# Fitting a helical minibinder to a proline-rich loop of a DUF2867 protein

A proline flanked by a histidine and an aspartate marks the middle of this site. It belongs to a proline-rich loop in the target, a DUF2867 domain-containing protein from Rhizobiaceae, and the binder is a helical miniprotein of 81 residues. All structures and binding effects described here are computed, and none has been measured.

Target sequence: MGLVVEQRVMLPHPDLPEADWADSYGVRLDGSDLDPMEVARDLMGRAPKWVGALLKIRNLIVGFFGLKSAELELTGQDRIGGFPVIAHDGDHVLLGFNDKHLDFRIIVAVEPEGTGHQYVSLTTLVRRHNLFGRIYILVITPFHRLIVKTFLKRFADSRGLSRRSA

Starting binder: SELEEIRKKGAEKAMKLMLERFKKEVAEAGSPEERKRVIKEQREELKEAKKQYLKRGRPSYFVEAQKLFKLAEEFLKEAEQ

The central proline is the target's P14, with P12 and P17 on either side. The binder's first helix runs along this loop, with A14 and M18 against P12, L17 against P17, and K13 paired with E18. Near the start of that helix, L3 lies on a neighboring target patch made of A87, H88, D89, H92 and L94. The binder's second helix reaches the target's M10, P14 and E111.

Each trial makes one swap in the incumbent, the best design up to that point, and is judged against it.

## 1. A14G

A14G is predicted to leave binding about the same. The binder's alanine, in the first helix, rests its methyl group on the target's P12, while glycine only grazes P12 and P17. The binder's R7 also picks up contact with the target's P14. The methyl seems to contribute little, or its loss is offset nearby, and the incumbent keeps alanine.

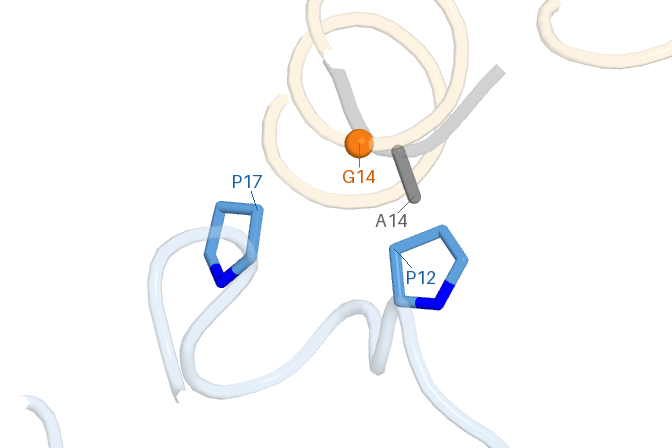
A14G beside the target's P12 and P17, with the old side chain in gray, the new one in orange and target residues in blue. Here and below, any dashes link polar atoms that lie close in one sampled model; the text counts only contacts that most of the models share.

## 2. R7G

With R7G, predicted binding hardly moves. This first-helix arginine lies against the target's D15 and H92, forming a salt bridge to the aspartate and a hydrogen bond to the histidine. Glycine gives these up and just brushes P14 and D15.

Other binder residues step in, however: R58 forms a salt bridge with D15, and Y61 hydrogen-bonds to it. Contact with the target's M10 also passes from the binder's A49 to E48. An exposed carboxylate can accept several partners, which may be why the arginine is dispensable. The swap is not kept.

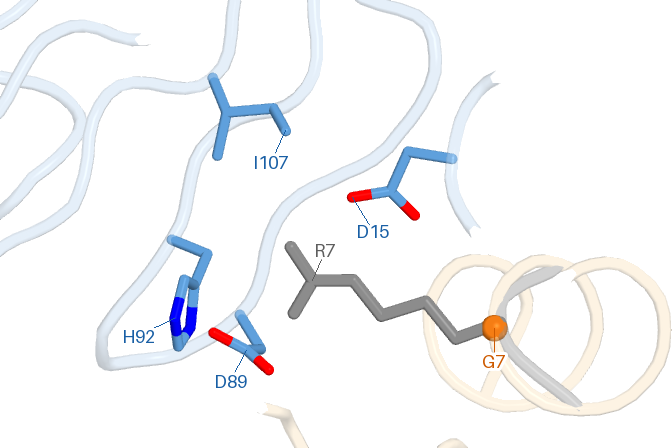
R7G, shown with the target's D15, D89, H92 and I107.

## 3. R56D

R56D has no clear effect on predicted binding. From the second helix, the binder's arginine forms a salt bridge with the target's E111, whereas the short, negative aspartate finds no lasting partner. Surface ion pairs often give little net gain, because both charges are already well solvated by water, and this one appears to be such a case. R56 stays.

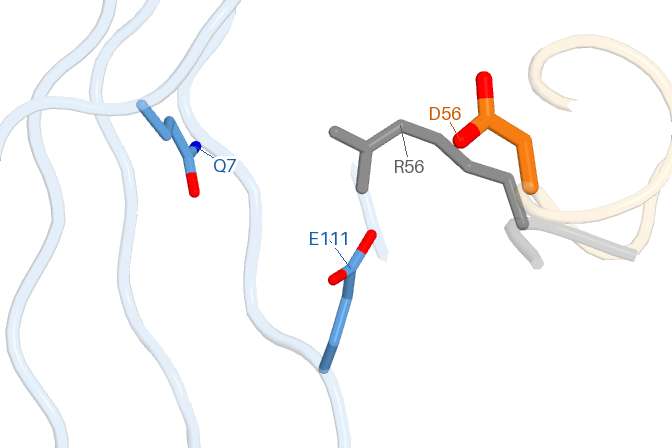
R56D with the target's Q7 and E111.

## 4. A14W

A14W is predicted to weaken binding greatly. Where the binder's alanine meets only the target's P12, tryptophan lies against both P12 and H13, and the binder's A49 loses the target's M10. Aromatic rings often pair well with proline, but they need room. The likely trouble is that the helix runs too close to the loop here to take an indole without disturbing the fit. The swap is discarded.

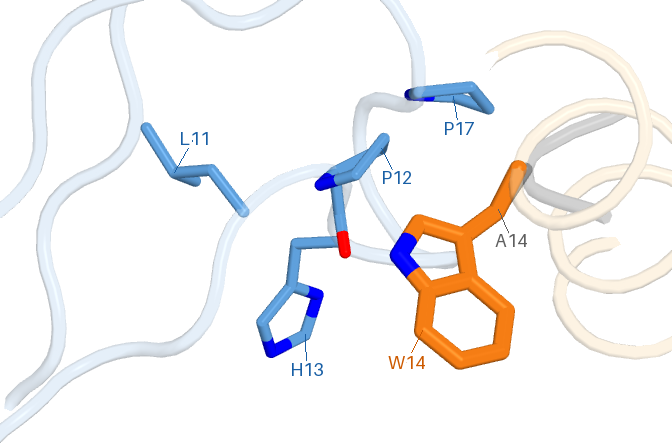
A14W among the target's L11, P12, H13 and P17.

## 5. A11F

For A11F, the prediction is essentially unchanged binding. The binder's alanine, one helical turn before position 14, is at the edge of contact with the target's P14, and phenylalanine settles against that proline. The target's M10 again trades the binder's A49 for E48. There is evidently space for a ring at this position, but filling it brings no apparent benefit, so A11 remains.

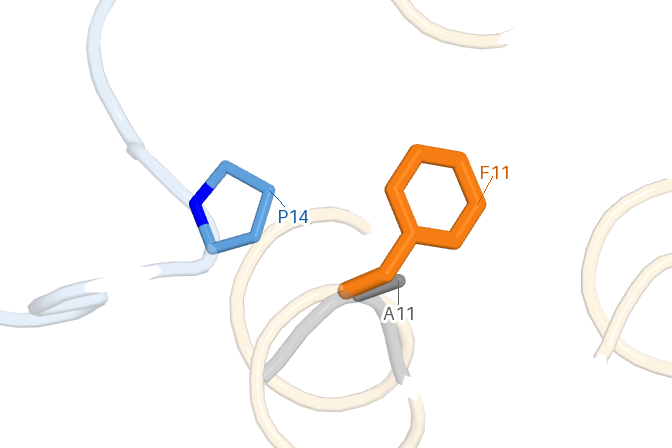
A11F next to the target's P14.

## 6. S1Q

Binding is predicted to stay much as it is with S1Q. The binder's N-terminal serine makes only glancing contact with the target's D89, and glutamine holds no consistent contact at all. The exchange of the binder's A49 for E48 at the target's M10 recurs. Since it follows unrelated swaps, it probably reflects a little play in the second helix. The incumbent is unchanged.

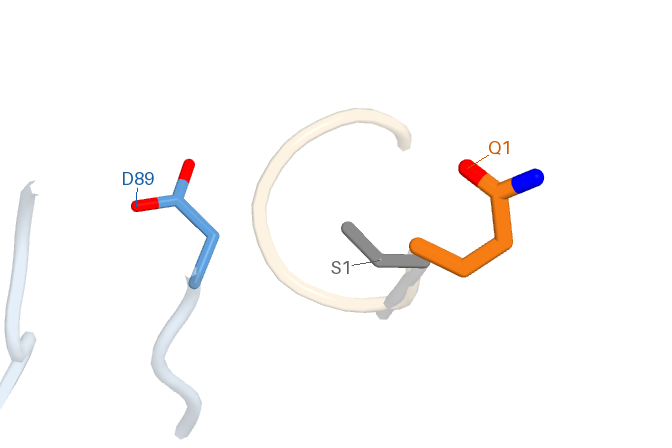
S1Q and the target's D89.

## 7. M18F

M18F neither strengthens nor weakens predicted binding appreciably. Methionine and phenylalanine both reach from the binder's first helix to the target's P12, and the rest of the interface holds. Either a flexible or an aromatic nonpolar group seems able to cover this side of the proline. Methionine is retained.

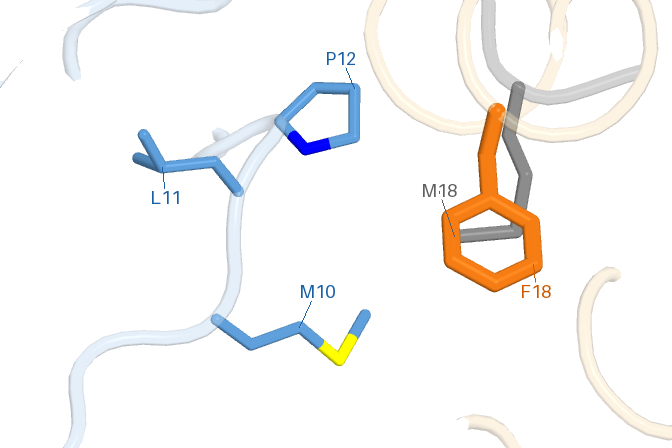
M18F alongside the target's M10, L11 and P12.

## 8. L17W

L17W is predicted to weaken binding. The binder's leucine sits against the target's P17, but tryptophan contacts P12 instead, and the binder's K13 no longer rests against the target's E18. The larger side chain thus moves to a proline that A14 and M18 already cover. Loosening the P17 and E18 end of the loop plausibly accounts for the loss, and leucine stays.

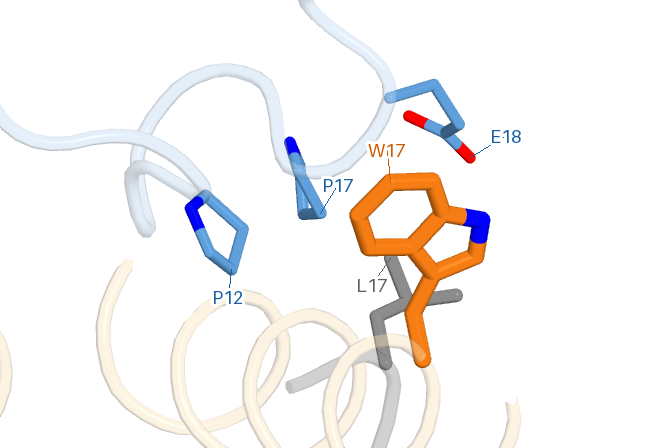
L17W with the target's P12, P17 and E18.

## 9. G10L

A large weakening of binding is predicted for G10L. The binder's glycine, in the first helix, lightly touches the target's P14 and P17. With leucine there, the complex has no reliable modelled arrangement, so there are no new contacts to interpret. A reasonable inference is that the absence of a side chain lets the helix approach both prolines, and that leucine blocks this approach. Glycine is kept.

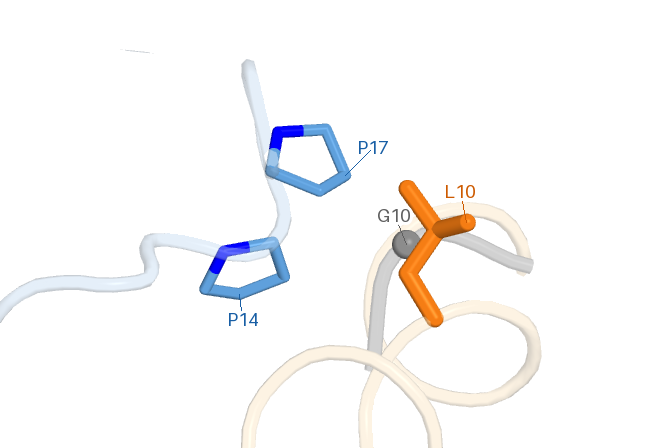
G10L near the target's P14 and P17.

## 10. R7Y

R7Y is predicted to strengthen binding. The binder gives up arginine's salt bridge to the target's D15 and its hydrogen bond to H92, and the tyrosine lies against P14 and D15. An aromatic face suits the C–H groups of a proline ring, and this contact does not depend on an exposed charge pair.

The second helix adjusts too. The binder's Y53 gains a hydrogen bond to the backbone of the target's P12, K55 forms a salt bridge with E111, and E48 replaces A49 at M10. The gain may come from the ring, from this reseating, or from both. The R7Y design becomes the incumbent.

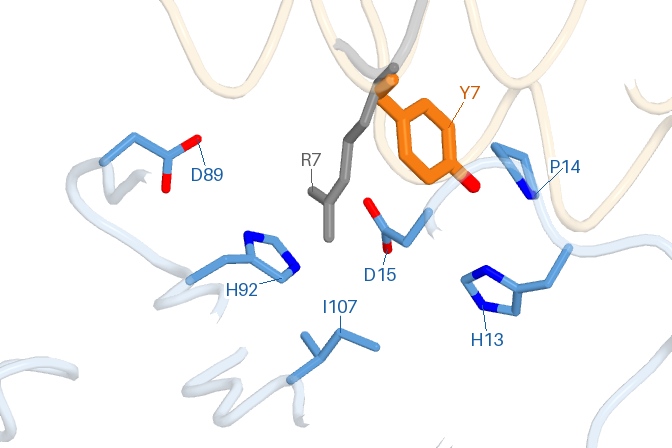
R7Y with the target's H13, P14, D15, D89, H92 and I107.

## 11. A65I

Added to the Y7 design, A65I strengthens predicted binding further. Position 65 is in the binder's third helix, and neither alanine nor isoleucine makes persistent contact with the target. What changes is the binder's loop residue R58, which gains salt bridges to the target's D89 and D91.

A larger hydrophobic side chain could alter how the binder's helices fit together and so affect its binding face, but the contacts do not establish the cause. The incumbent now carries R7Y+A65I.

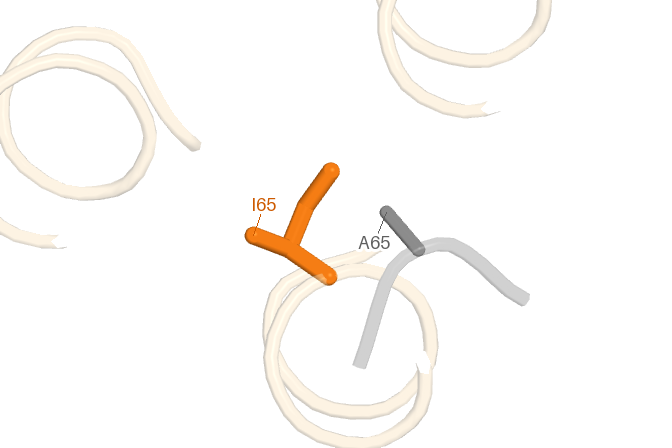
A65I, with the old binder laid onto the new pose and no target residue close enough to be drawn.

## 12. Y7R

Y7R, which restores the original arginine while keeping I65, is predicted to weaken binding sharply. The binder's arginine recovers its salt bridge with the target's D15 and its hydrogen bond to H92, but tyrosine's contact with P14 goes. So do the hydrogen bonds from the binder's Q52 and Y53 to the target backbone at M10 and P12.

The binder's R56, which in the incumbent pairs with D15, returns to E111. Tyrosine therefore seems to support a whole arrangement of the second helix, for which arginine's own polar contacts are a poor substitute. Y7 stays.

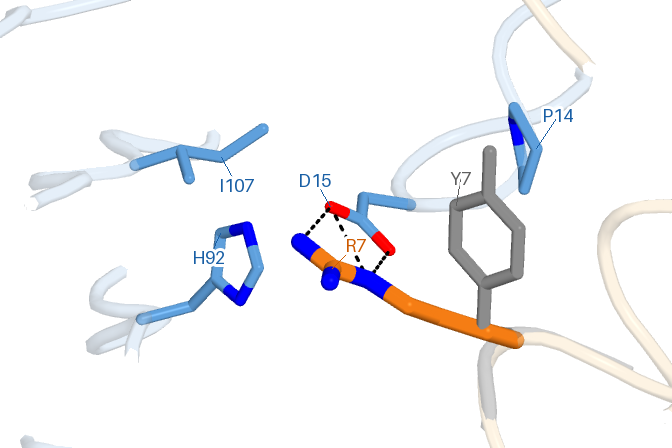
Y7R with the target's P14, D15, H92 and I107.

## 13. A14L

Predicted binding falls steeply with A14L. The binder's leucine spreads from the target's P12 across H13, P14 and P17, but its neighbors pay for this: the binder's L17 loses P17 and E18, and M18 loses P12. The side chain seems to act as a wedge, propping the helix off the loop. That reading fits the earlier trials at this position, where glycine is tolerated and tryptophan is very costly. Alanine is retained.

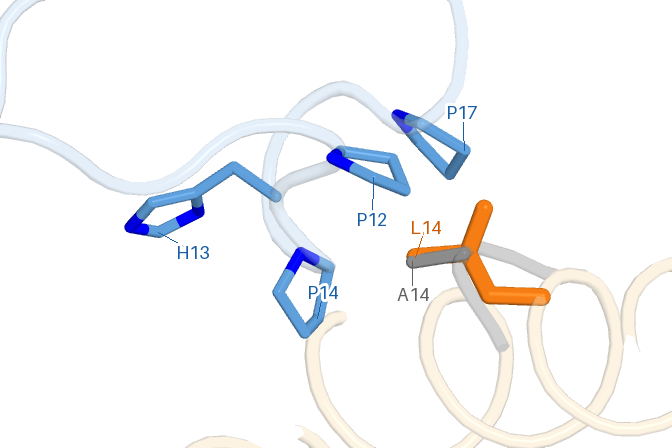
A14L against the target's P12, H13, P14 and P17.

## 14. R56S

R56S is predicted to weaken binding. In this incumbent, the binder's arginine forms a salt bridge with the target's D15 and leans on H92, while serine only skims H92 and E111.

Replacing the same arginine with aspartate makes little difference in trial 3, but there its partner is E111. It now serves the target residues that R7 engages in the starting design, which may explain why it matters more, although the two replacements also differ chemically. R56 is kept.

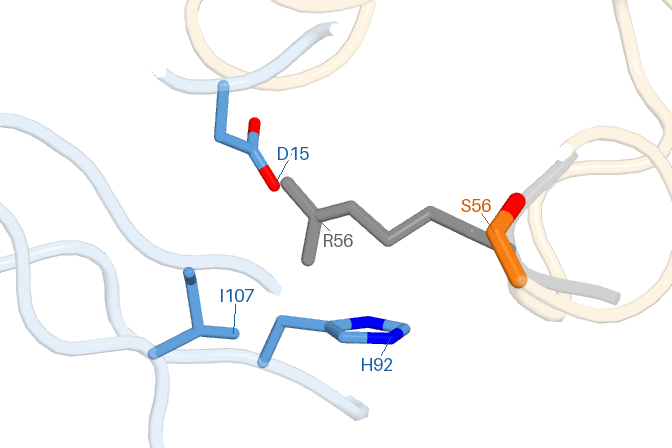
R56S with the target's D15, H92 and I107.

## 15. R58A

R58A leaves predicted binding about where it is. The arginine in the binder's loop forms salt bridges with the target's D89 and D91, and alanine keeps no regular contact. These are the bridges that appear with A65I, so their dispensability suggests that they are not the main source of that gain. The incumbent keeps R58.

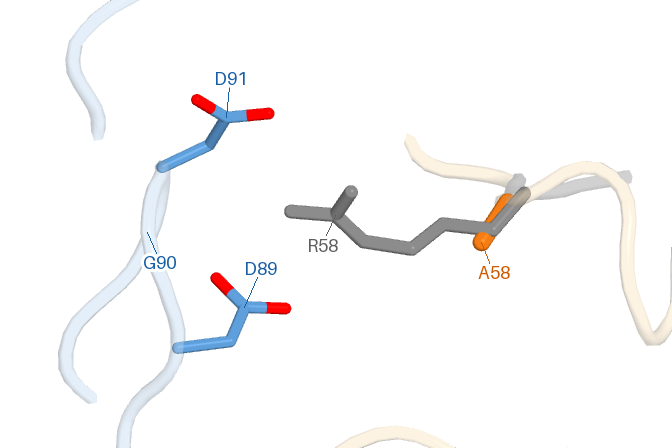
R58A beside the target's D89, G90 and D91.

## The resulting design

The best design overall is R7Y+A65I. It is predicted to bind far more strongly than the starting binder, and its interface is modelled with confidence.

Final binder: SELEEIYKKGAEKAMKLMLERFKKEVAEAGSPEERKRVIKEQREELKEAKKQYLKRGRPSYFVEIQKLFKLAEEFLKEAEQ

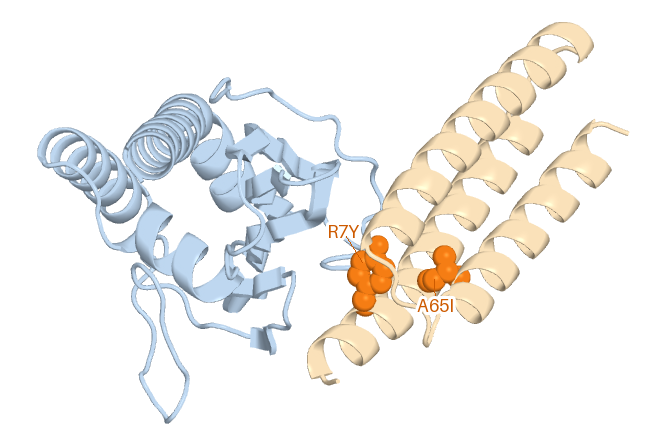
The whole final complex, with the target in pale blue, the binder in pale orange and the side chains that differ from the start as orange spheres.

## What this target wants from a binder

The predictions favor a helix lying close along the target's P12, P14 and P17. That calls for glycine at binder position 10 and alanine or glycine at 14, with nonpolar cover beside them: leucine at 17, and methionine or phenylalanine at 18. Tyrosine is favored at 7, against the target's P14 and D15. In that setting, arginine at 56 supplies a useful partner for D15 and H92. Isoleucine is preferred to alanine at 65, apparently for an indirect reason.

The binder's L3 on the patch around the target's H92, its K13 at E18, and the hydrogen bonds from Q52 and Y53 to the loop backbone round out the modelled interface, though no trial changes these residues.

The predictions argue against bulk at binder positions 10 and 14, tryptophan at 17, and a return to arginine at 7. They give little reason to enlarge position 11 or to pursue peripheral salt bridges, such as those from 56 to the target's E111 or from 58 to D89 and D91. An added contact seems worthwhile here only if the helix can stay seated on the prolines.